# Fitting an antibody to a KTSC domain

This site on the KTSC domain-containing protein from *Pedobacter agri* poses a mixed chemical problem. An acidic helix lies beside a strand with exposed backbone and hydrophobic side chains, next to a histidine-bearing loop. A binder has to cover the greasy parts without leaving polar groups buried and unpaired.

Target sequence: MKNYQLTITVGTDNRKFDLAEYMFHDGERCKYHVFENGILLAAFVPDHHNFLQLCKNPGHLDDDLVDLLADSLESHIPPIPKVI

Starting antibody Fv: VH: QVQLVQSGAEVKKPGSSVKVSCKASGGASSIYNFGWVRQAPGQGLEWVGSVFIIDGITNYARKFQGRVTITADKSSNIAYMELTSLRFEDTAVYYCAREEGKDGIYDYYFDATAFDVWGQGTTVTVSS VL: QSALTQPPSASGSPGQSVTISCTGTYNNTKRSIFISWYQQHAGKVPKLMIFEVSKRPSGVPDRFSGSKSGNTASLTVSGLQAEDEADYYCSSASKHTARVVFGGGTKLTVL

Predicted starting complex, target first:
């Protein structure tokens, strides 16, 4: 499991998020978990195009923030190889 | 071949609720994502919401948030759409459709792509 | 997410090409690759004709093609046939949230 910190500008605020990366073989489908101040806000799973799809949203994030998080994560995460 | 078979037509009063079912058959081990799309008489297609059957994760069009509940029973491969507080403008044909969800080798993949298989439609008529 | 705008009607003579536009926003059209087109004959269920902007499902003739430029997706029907007379709908799914929106539909008439 790898942990990363992201700083993302939301409106006028710089917010810090912690990312945890999970291996899926233990039954966790949502590969990337995003925390703010220790609280799980959202989780993502990559698709066939290596776009991060929203998998869990316990923080009830709106679509704009989801897009910002996913785009930021994609810029920091190597593409997952496609399986044919 | 995946086939989608929907429950029969419904006639409802304003203010009541309707629950439509959609059974998927013919898919052996695939994960199914069900979408619900409606079409009022003489009108276009309108997405209502979707459910990922294995996890029960739902997304609803904002217009229906608070009035619609989409559920799935993965043991039976049946999805349900319940619409409450019915209005005359809810009169429509309600289609279930399969979003292509790809069950990759590792169950990592979820594609919100296109509706490639459609049910026959369920006519819901709201009248007094 | 904002609606997708389609012309309400389009027409062409047999053998001609017709292009139907679908104009959205930066978020739902320019950034997204989840653009699809559906054909619906009167009284029938919709049929998927194009997905991921330009891909055809098996069994769809290659005279149906899709493209995108900026905020506008296009369906082109070449070699127009009488059986192509139908309603055509574009759709977009958002890049990260799987929310879907349909265009208002275009009635294609073969003259």
């Amino acid at each position: 499991m790898k942990n990363y910190q992201l700083t993302i500008t939301v409106g006028t605020d710089n917010r810090k998020f912690d990312l945890a990366e999970y291996m899926f073989h233990d039954g966790e489908r949502c590969k990337y978990h995003v925390f703010e101040n220790g609280i799980l806000l959202a989780a993502f799973v990559p698709d066939h195009h290596n776009f991060l799809q929203l998998c869990k949203n316990p923080g009830h994030l709106d679509d704009d923030l989801v897009d910002l998080l996913a785009d930021s994560l994609e810029s920091h995460i190597p593409p997952i190889p496609k399986v044919i | 071949q995946v086939q989608l078979v929907q429950s029969g037509a419904e006639v409802k009063k304003p203010g009541s609720s309707v629950k439509v079912s959609c059974k998927a058959s013919g898919g052996a081990s695939s994960i199914y994502n069900f979408g619900w799309v409606r079409q009022a008489p003489g009108q276009g297609l309108e997405w209502v919401g979707s459910v990922f059957i294995i996890d029960g994760i739902t997304n609803y069009a904002r217009k229906f948030q608070g009035r619609v509940t989409i559920t799935a029973d993965k043991s039976s491969n049946i999805a349900y759409m319940e619409l409450t507080s019915l209005r005359f403008e809810d009169t429509a044909v309600y289609y279930c459709a399969r979003e292509e969800g790809k069950d990759g080798i590792y169950d990592y993949y979820f594609d919100a792509t296109a509706f490639d298989v459609w049910g026959q439609g369920t006519t819901v008529t709201v009248s007094s | 997410q904002s609606a997708l705008t389609q012309p309400p009607s389009a027409s062409g003579s047999p053998g001609q090409s017709v292009t139907i536009s679908c104009t959205g926003t930066y978020n739902n059209t320019k950034r997204s690759i989840f653009i699809s087109w559906y054909q619906q004959h009167a009284g029938k269920v919709p049929k998927l004709m194009i997905f991921e902007v330009s891909k055809r499902p098996s069994g769809v003739p290659d005279r149906f093609s899709g493209s995108k430029s900026g905020n506008t997706a296009s369906l082109t029907v070449s070699g127009l046939q009488a059986e192509d007379e139908a309603d055509y709908y574009c759709s977009s799914a958002s890049k990260h949230t799987a929310r879907v929106v349909f265009g208002g539909g275009t009635k294609l008439t073969v003259l």

Structures and binding changes alike are computed here, not measured. Binder residues are labelled VH or VL and numbered sequentially along each chain; unlabelled residues are the target's. Each candidate is compared with the parent, the best design so far.

## 1. VH p.Asp107Gly + p.Tyr108Gly

In CDR-H3, VH Asp107 has no steady contact, while VH Tyr108 rests against Phe24 and hydrogen-bonds to its backbone. For this variant, predicted binding is essentially unchanged. The Phe24 contacts disappear, but the VH Gly107 backbone bonds to Arg29, possibly compensating. The parent stays.

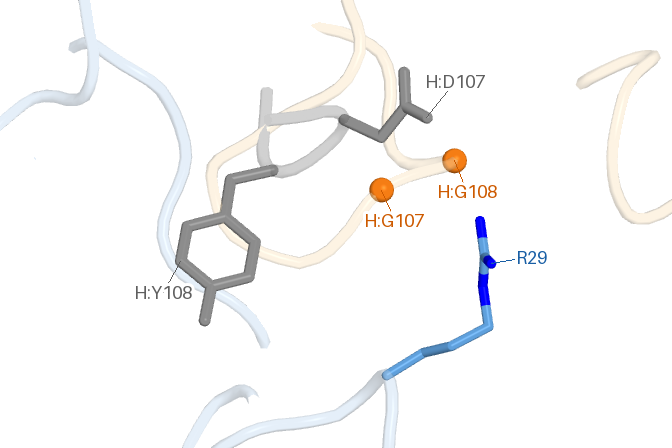
VH p.Asp107Gly + p.Tyr108Gly near Arg29, with the old binder overlaid on the new pose: old side chains gray, new orange, target blue. Only one of the repeated predictions is pictured each time, with dashes for its possible hydrogen bonds; some don't hold up in repeat predictions, and the text doesn't count them.

## 2. VH p.Ile57Val + p.Tyr108Phe

VH Ile57 in CDR-H2 touches Cys55, and VH Tyr108 holds Phe24. So here's the deal: this candidate is predicted to bind about the same. Both replacements only graze the target, and VH Tyr109 shifts from Asp47 and His48 to Val45. The VH Tyr108 hydrogen bond again looks dispensable.

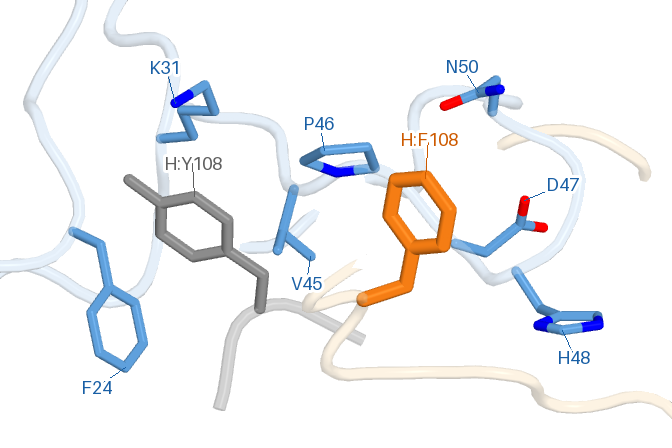
VH p.Tyr108Phe with Phe24, Pro46 and Asp47.

## 3. VH p.Tyr106Ile + VL p.Ile33Phe

VH Tyr106 in CDR-H3 brushes Phe24 and Val83; VL Ile33 in CDR-L1 sits against His49 and Phe51. With this pair included, the binder is expected to underperform the parent. VH Ile106 reaches Phe24, but VL Phe33 finds no steady contact and the pose shifts. The ring may fit poorly, though either mutation could be responsible.

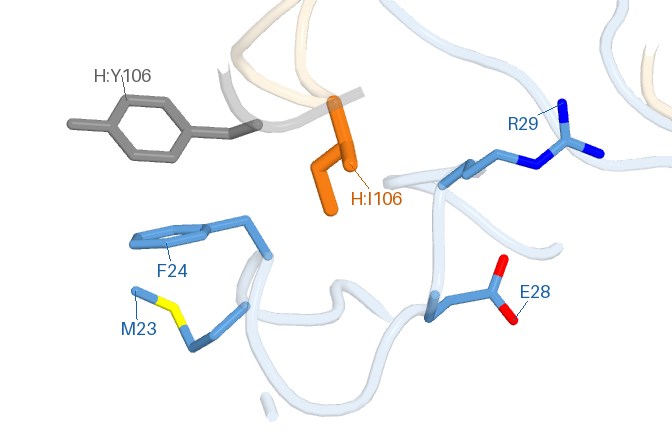
VH p.Tyr106Ile near Met23 and Phe24, with the old binder overlaid on the new pose.

## 4. VH p.Asp111Asn + VL p.Ile33Leu

VH Asp111 in CDR-H3 touches His48 and lies near the like-charged Asp47, while VL Ile33 spans His49 and Phe51. When these mutations are introduced, the modelled complex is weaker. VH Asn111 keeps His48 without the repulsion, but VL Leu33 retains only Phe51. Alongside candidate 3, this suggests that isoleucine's shape matters for reaching His49, although neither candidate isolates it.

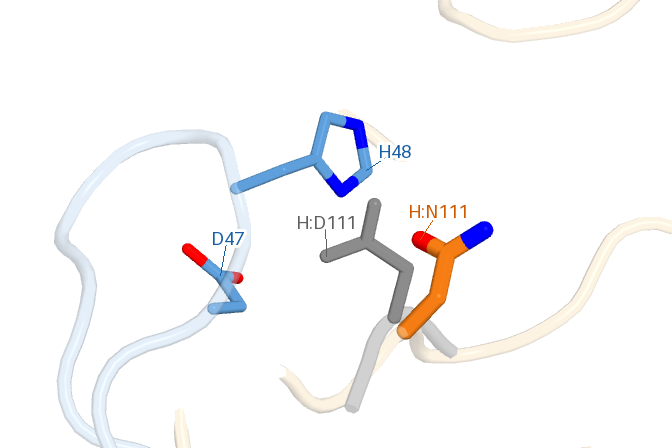
VH p.Asp111Asn beside Asp47 and His48.

## 5. VH p.Tyr109His + VL p.His96Trp

VH Tyr109 in CDR-H3 contacts Asp47 and His48. VL His96 in CDR-L3 hydrogen-bonds to Asp71 and the backbones of Leu52 and Leu54, while nestling against Asp67 and Ala70. For this variant, predicted binding is far worse. No reliable pose emerges, so new contacts cannot be read. Tryptophan is plausibly too large for the space between strand and helix.

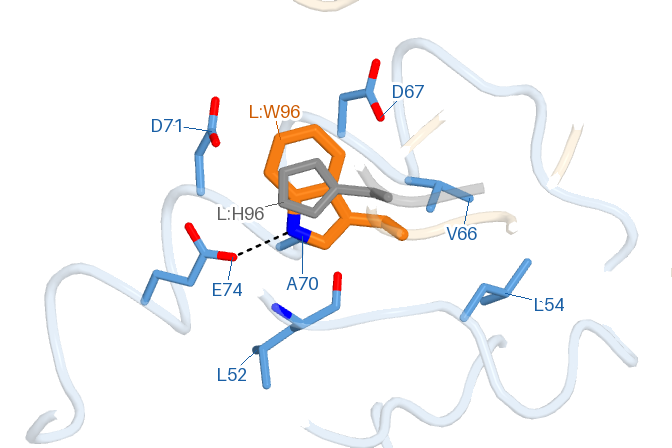
VL p.His96Trp among Leu52, Leu54, Ala70 and Asp71.

## 6. VH p.Tyr108Glu + VL p.His96Ser

VH Tyr108 engages Phe24, and VL His96 links the target's strand and helix. Here the prediction is much poorer binding, again without a trustworthy pose. Other VH Tyr108 replacements are tolerated, so suspicion falls on losing the histidine, whose polar ring neither serine nor tryptophan reproduces. The added negative charge could also contribute.

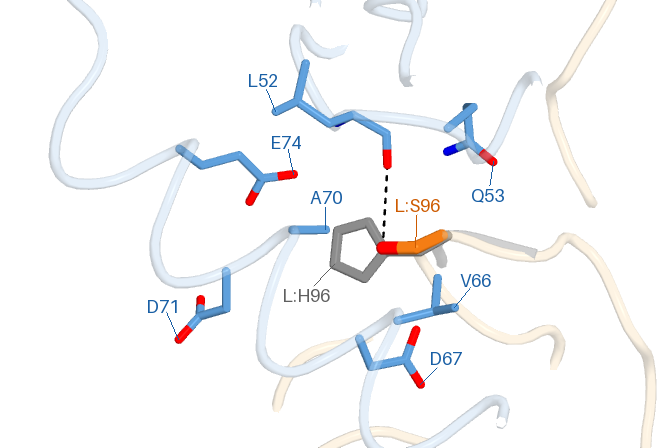
VL p.His96Ser among Leu52, Asp67 and Asp71.

## 7. VH p.Tyr109Phe + VL p.Lys95Tyr

VH Tyr109 leans on Asp47 and His48. VL Lys95 in CDR-L3 forms salt bridges with Asp71 and Glu74, touches Phe51 and bonds through its backbone to Gln53. As long as both mutations are included, the binder is predicted to trail the parent. VL Tyr95 keeps Phe51 and Gln53 but loses the salt bridges, a likely cost beside an acidic helix. However, VH Phe109 also loses Asp47, and VL Phe34 loses His49.

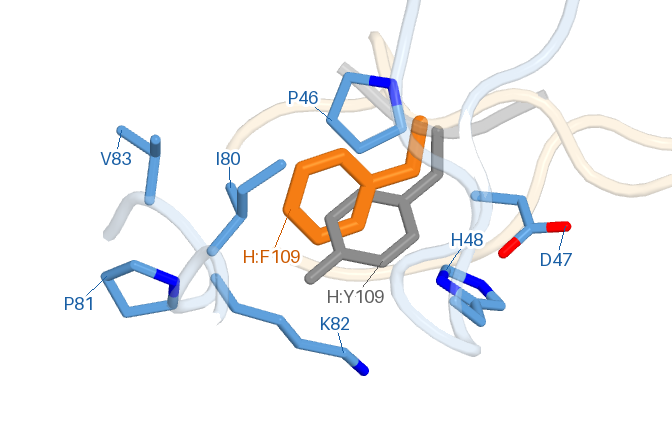
VH p.Tyr109Phe near Asp47 and His48.

## 8. VH p.Lys102Tyr + p.Tyr106Asp

In CDR-H3, VH Lys102 touches His48, and VH Tyr106 skims Phe24 and Val83. When both are replaced, computed binding hardly differs. VH Tyr102 still meets His48, and VH Asp106 gives up only marginal contacts, which probably explains the tie.

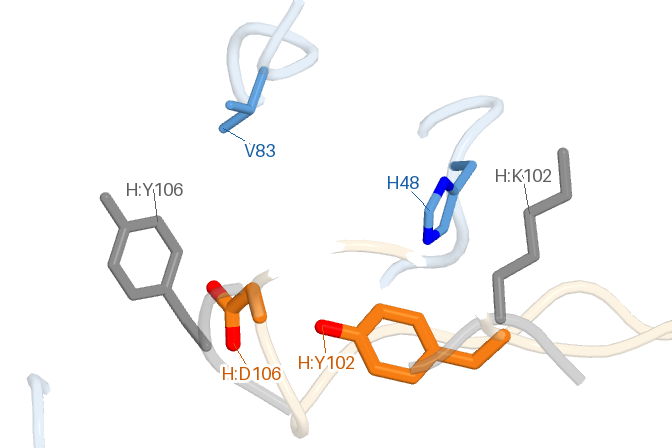
VH p.Lys102Tyr + p.Tyr106Asp with His48 and Val83.

## 9. VL p.Phe34Tyr + p.Ala98Pro

VL Phe34 in CDR-L1 lies against His49 and Phe51; VL Ala98 in CDR-L3 just reaches Gln53. For this variant, the interface is predicted to bind better, and it becomes the parent.

VL Tyr34 keeps Phe51 and trades His49 for a hydrogen bond to Asp47. VL Pro98 settles against Leu54, and VH Ile57 gains Lys56. The hydroxyl suits a nearby carboxylate, and proline may stiffen the loop carrying VL His96, but their contributions cannot be separated.

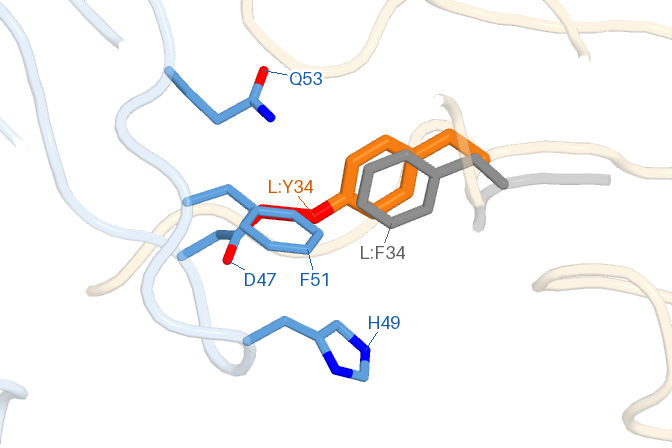
VL p.Phe34Tyr with Asp47, His49 and Phe51.

## 10. VH p.Ile54Glu + p.Tyr106Phe

VH Ile54 in CDR-H2 grazes Arg29, and VH Tyr106 now has no steady partner. The deal with this pair is that predicted binding stays about level. VH Glu54 forms no salt bridge with Arg29. VH Phe106 meets Phe24 and Val83, apparently without net benefit.

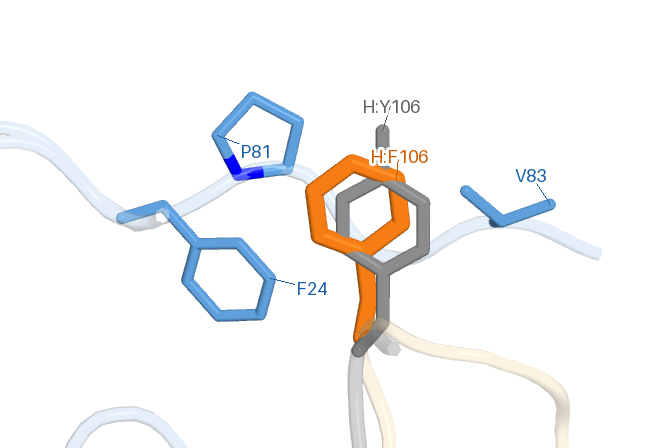
VH p.Tyr106Phe with Phe24, Pro81 and Val83.

## 11. VH p.Asp111Pro + VL p.Glu52Gly

In this parent, VH Asp111 touches His48 and bonds to its backbone; VL Glu52 in CDR-L2 touches and hydrogen-bonds to His49. With both mutations, the binder is expected to track the parent closely. Those contacts vanish, but VH Pro111 meets Gln53 and VH Phe110 gains Asp47 and His48, perhaps offsetting the loss.

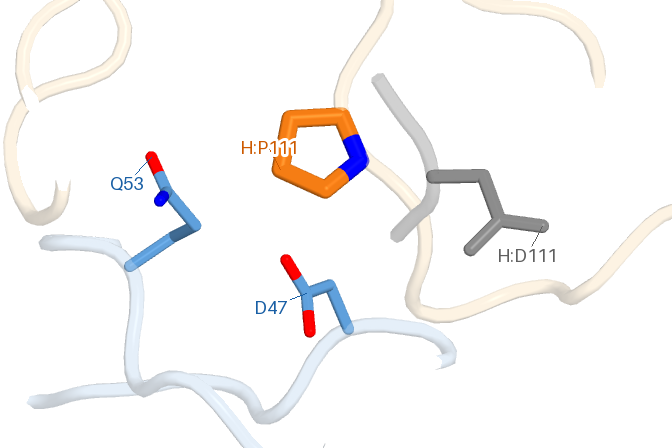
VH p.Asp111Pro near Asp47 and Gln53, with the old binder overlaid on the new pose.

## 12. VH p.Ile57Trp + p.Asp111Gly

VH Ile57 covers Cys55 and Lys56, while VH Asp111 holds His48. When these mutations go in, the modelled complex is about as tight as before. VH Trp57 adds Leu54, VH Gly111 loses contact, and VH Phe110 picks up Val45. Gains and losses may cancel.

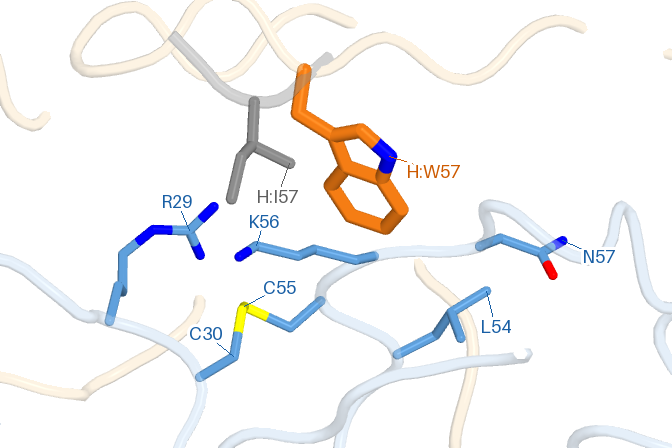
VH p.Ile57Trp beside Leu54, Cys55 and Lys56.

## 13. VH p.Lys102Tyr + VL p.Thr97Ile

VH Lys102 contacts His48, and VL Thr97 in CDR-L3 contacts Val66. For this variant, predicted binding improves, and both mutations carry forward.

VL Ile97 spans Asp63 and Val66, while VH Tyr102 and VH Asp111 no longer rest against His48. Fuller hydrophobic coverage of the helix is a plausible reason, since candidate 8 carries VH p.Lys102Tyr without gain. That candidate has a different parent and partner mutation, so the credit remains unsettled.

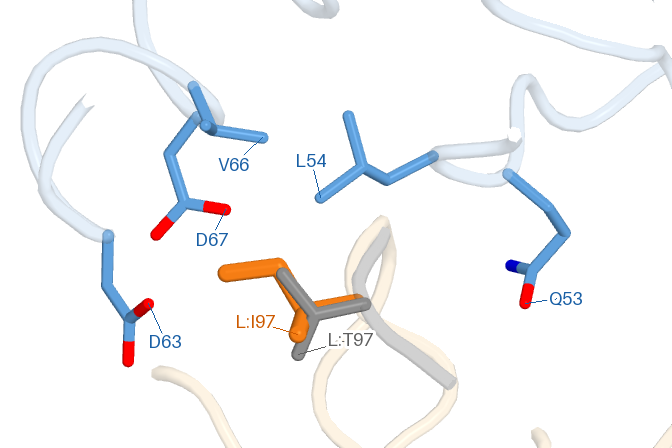
VL p.Thr97Ile with Asp63, Val66 and Asp67.

## 14. VH p.Ile105Ser + p.Asp107Gly

In CDR-H3, VH Ile105 now brushes Phe24, and VH Asp107 has no lasting contact. Here's how it comes out: predicted binding is about the same. Both replacements merely skim the target, and VH Tyr106 gains Ile80. This stretch seems to bear little load.

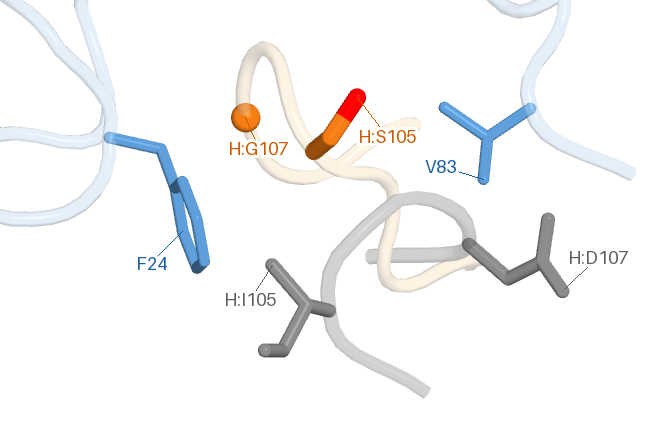
VH p.Ile105Ser + p.Asp107Gly near Phe24 and Val83, with the old binder overlaid on the new pose.

## 15. VH p.Ile105Ser + VL p.Thr29Leu

VH Ile105 grazes Phe24; VL Thr29 in CDR-L1 has no steady partner. With this pair included, the binder is expected to keep pace with the parent. VH Ser105 touches Val83, while VL Leu29 stays unengaged, so its extra hydrophobic surface probably goes unused.

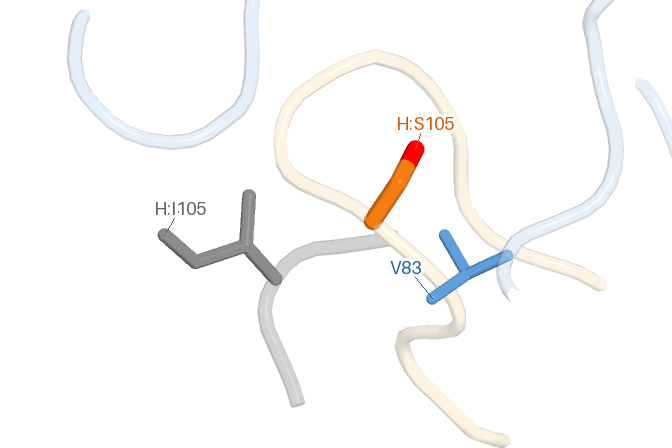
VH p.Ile105Ser near Val83, with the old binder overlaid on the new pose.

## 16. VH p.Ile105Ser + p.Tyr106Ser

VH Ile105 lightly meets Phe24, and VH Tyr106 lacks a stable contact. When both become serine, the computed complex is neither clearly tighter nor weaker. The serines only brush Val83 and Phe24. VH Tyr109 gains His48, and VH Phe110 gains Gln53 and a backbone bond to Pro46; the contacts don't explain why this brings no benefit.

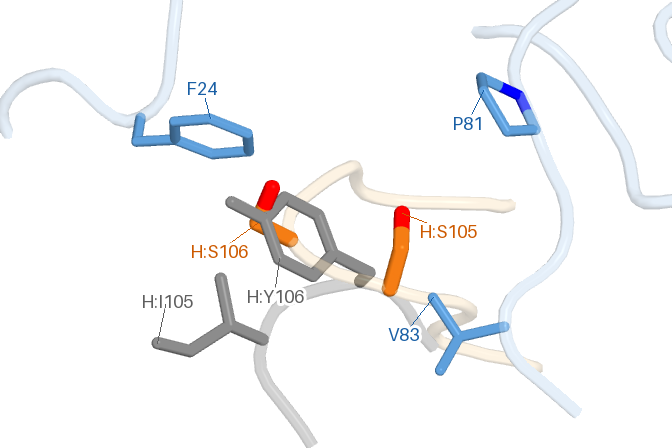
VH p.Ile105Ser + p.Tyr106Ser with Phe24, Pro81 and Val83.

## What this target wants

The best design is candidate 13, carrying VH p.Lys102Tyr and VL p.Phe34Tyr + p.Thr97Ile + p.Ala98Pro. It is predicted to bind far better than the start, with moderate confidence in the modelled interface.

Final sequence: VH: QVQLVQSGAEVKKPGSSVKVSCKASGGASSIYNFGWVRQAPGQGLEWVGSVFIIDGITNYARKFQGRVTITADKSSNIAYMELTSLRFEDTAVYYCAREEGYDGIYDYYFDATAFDVWGQGTTVTVSS VL: QSALTQPPSASGSPGQSVTISCTGTYNNTKRSIYISWYQQHAGKVPKLMIFEVSKRPSGVPDRFSGSKSGNTASLTVSGLQAEDEADYYCSSASKHIPRVVFGGGTKLTVL

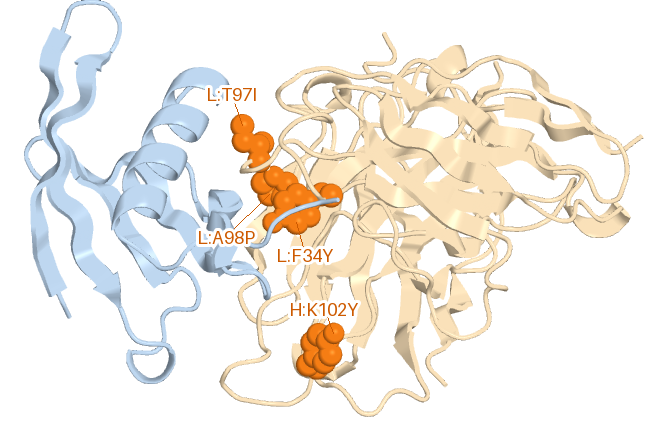
The final complex, with the target pale blue, the binder pale orange and side chains that differ from the start as orange spheres.

Every mutation arrives in a pair, so preferences at single positions are inferences. The predictions favor an interface centred on CDR-L3: histidine at VL 96 between strand and helix, a positive charge at VL 95 facing Asp71 and Glu74, and nonpolar VL Ile97 and VL Pro98 over Val66 and Leu54. In CDR-L1, they favor branched VL Ile33 against His49 and Phe51, and VL Tyr34 offering a hydroxyl to Asp47.

Salt bridges surround this core, although no candidate tests them: VL Arg31 to Asp71, VL Arg99 and VH Arg62 to Asp63, and VH Asp55 to Arg29.

The predictions disfavor the candidates that replace VL His96, VL Lys95 or VL Ile33, so avoid disturbing those. VH 105–108 tolerates a range of side chains, but extra contact there with Phe24 or Val83 brings no predicted gain.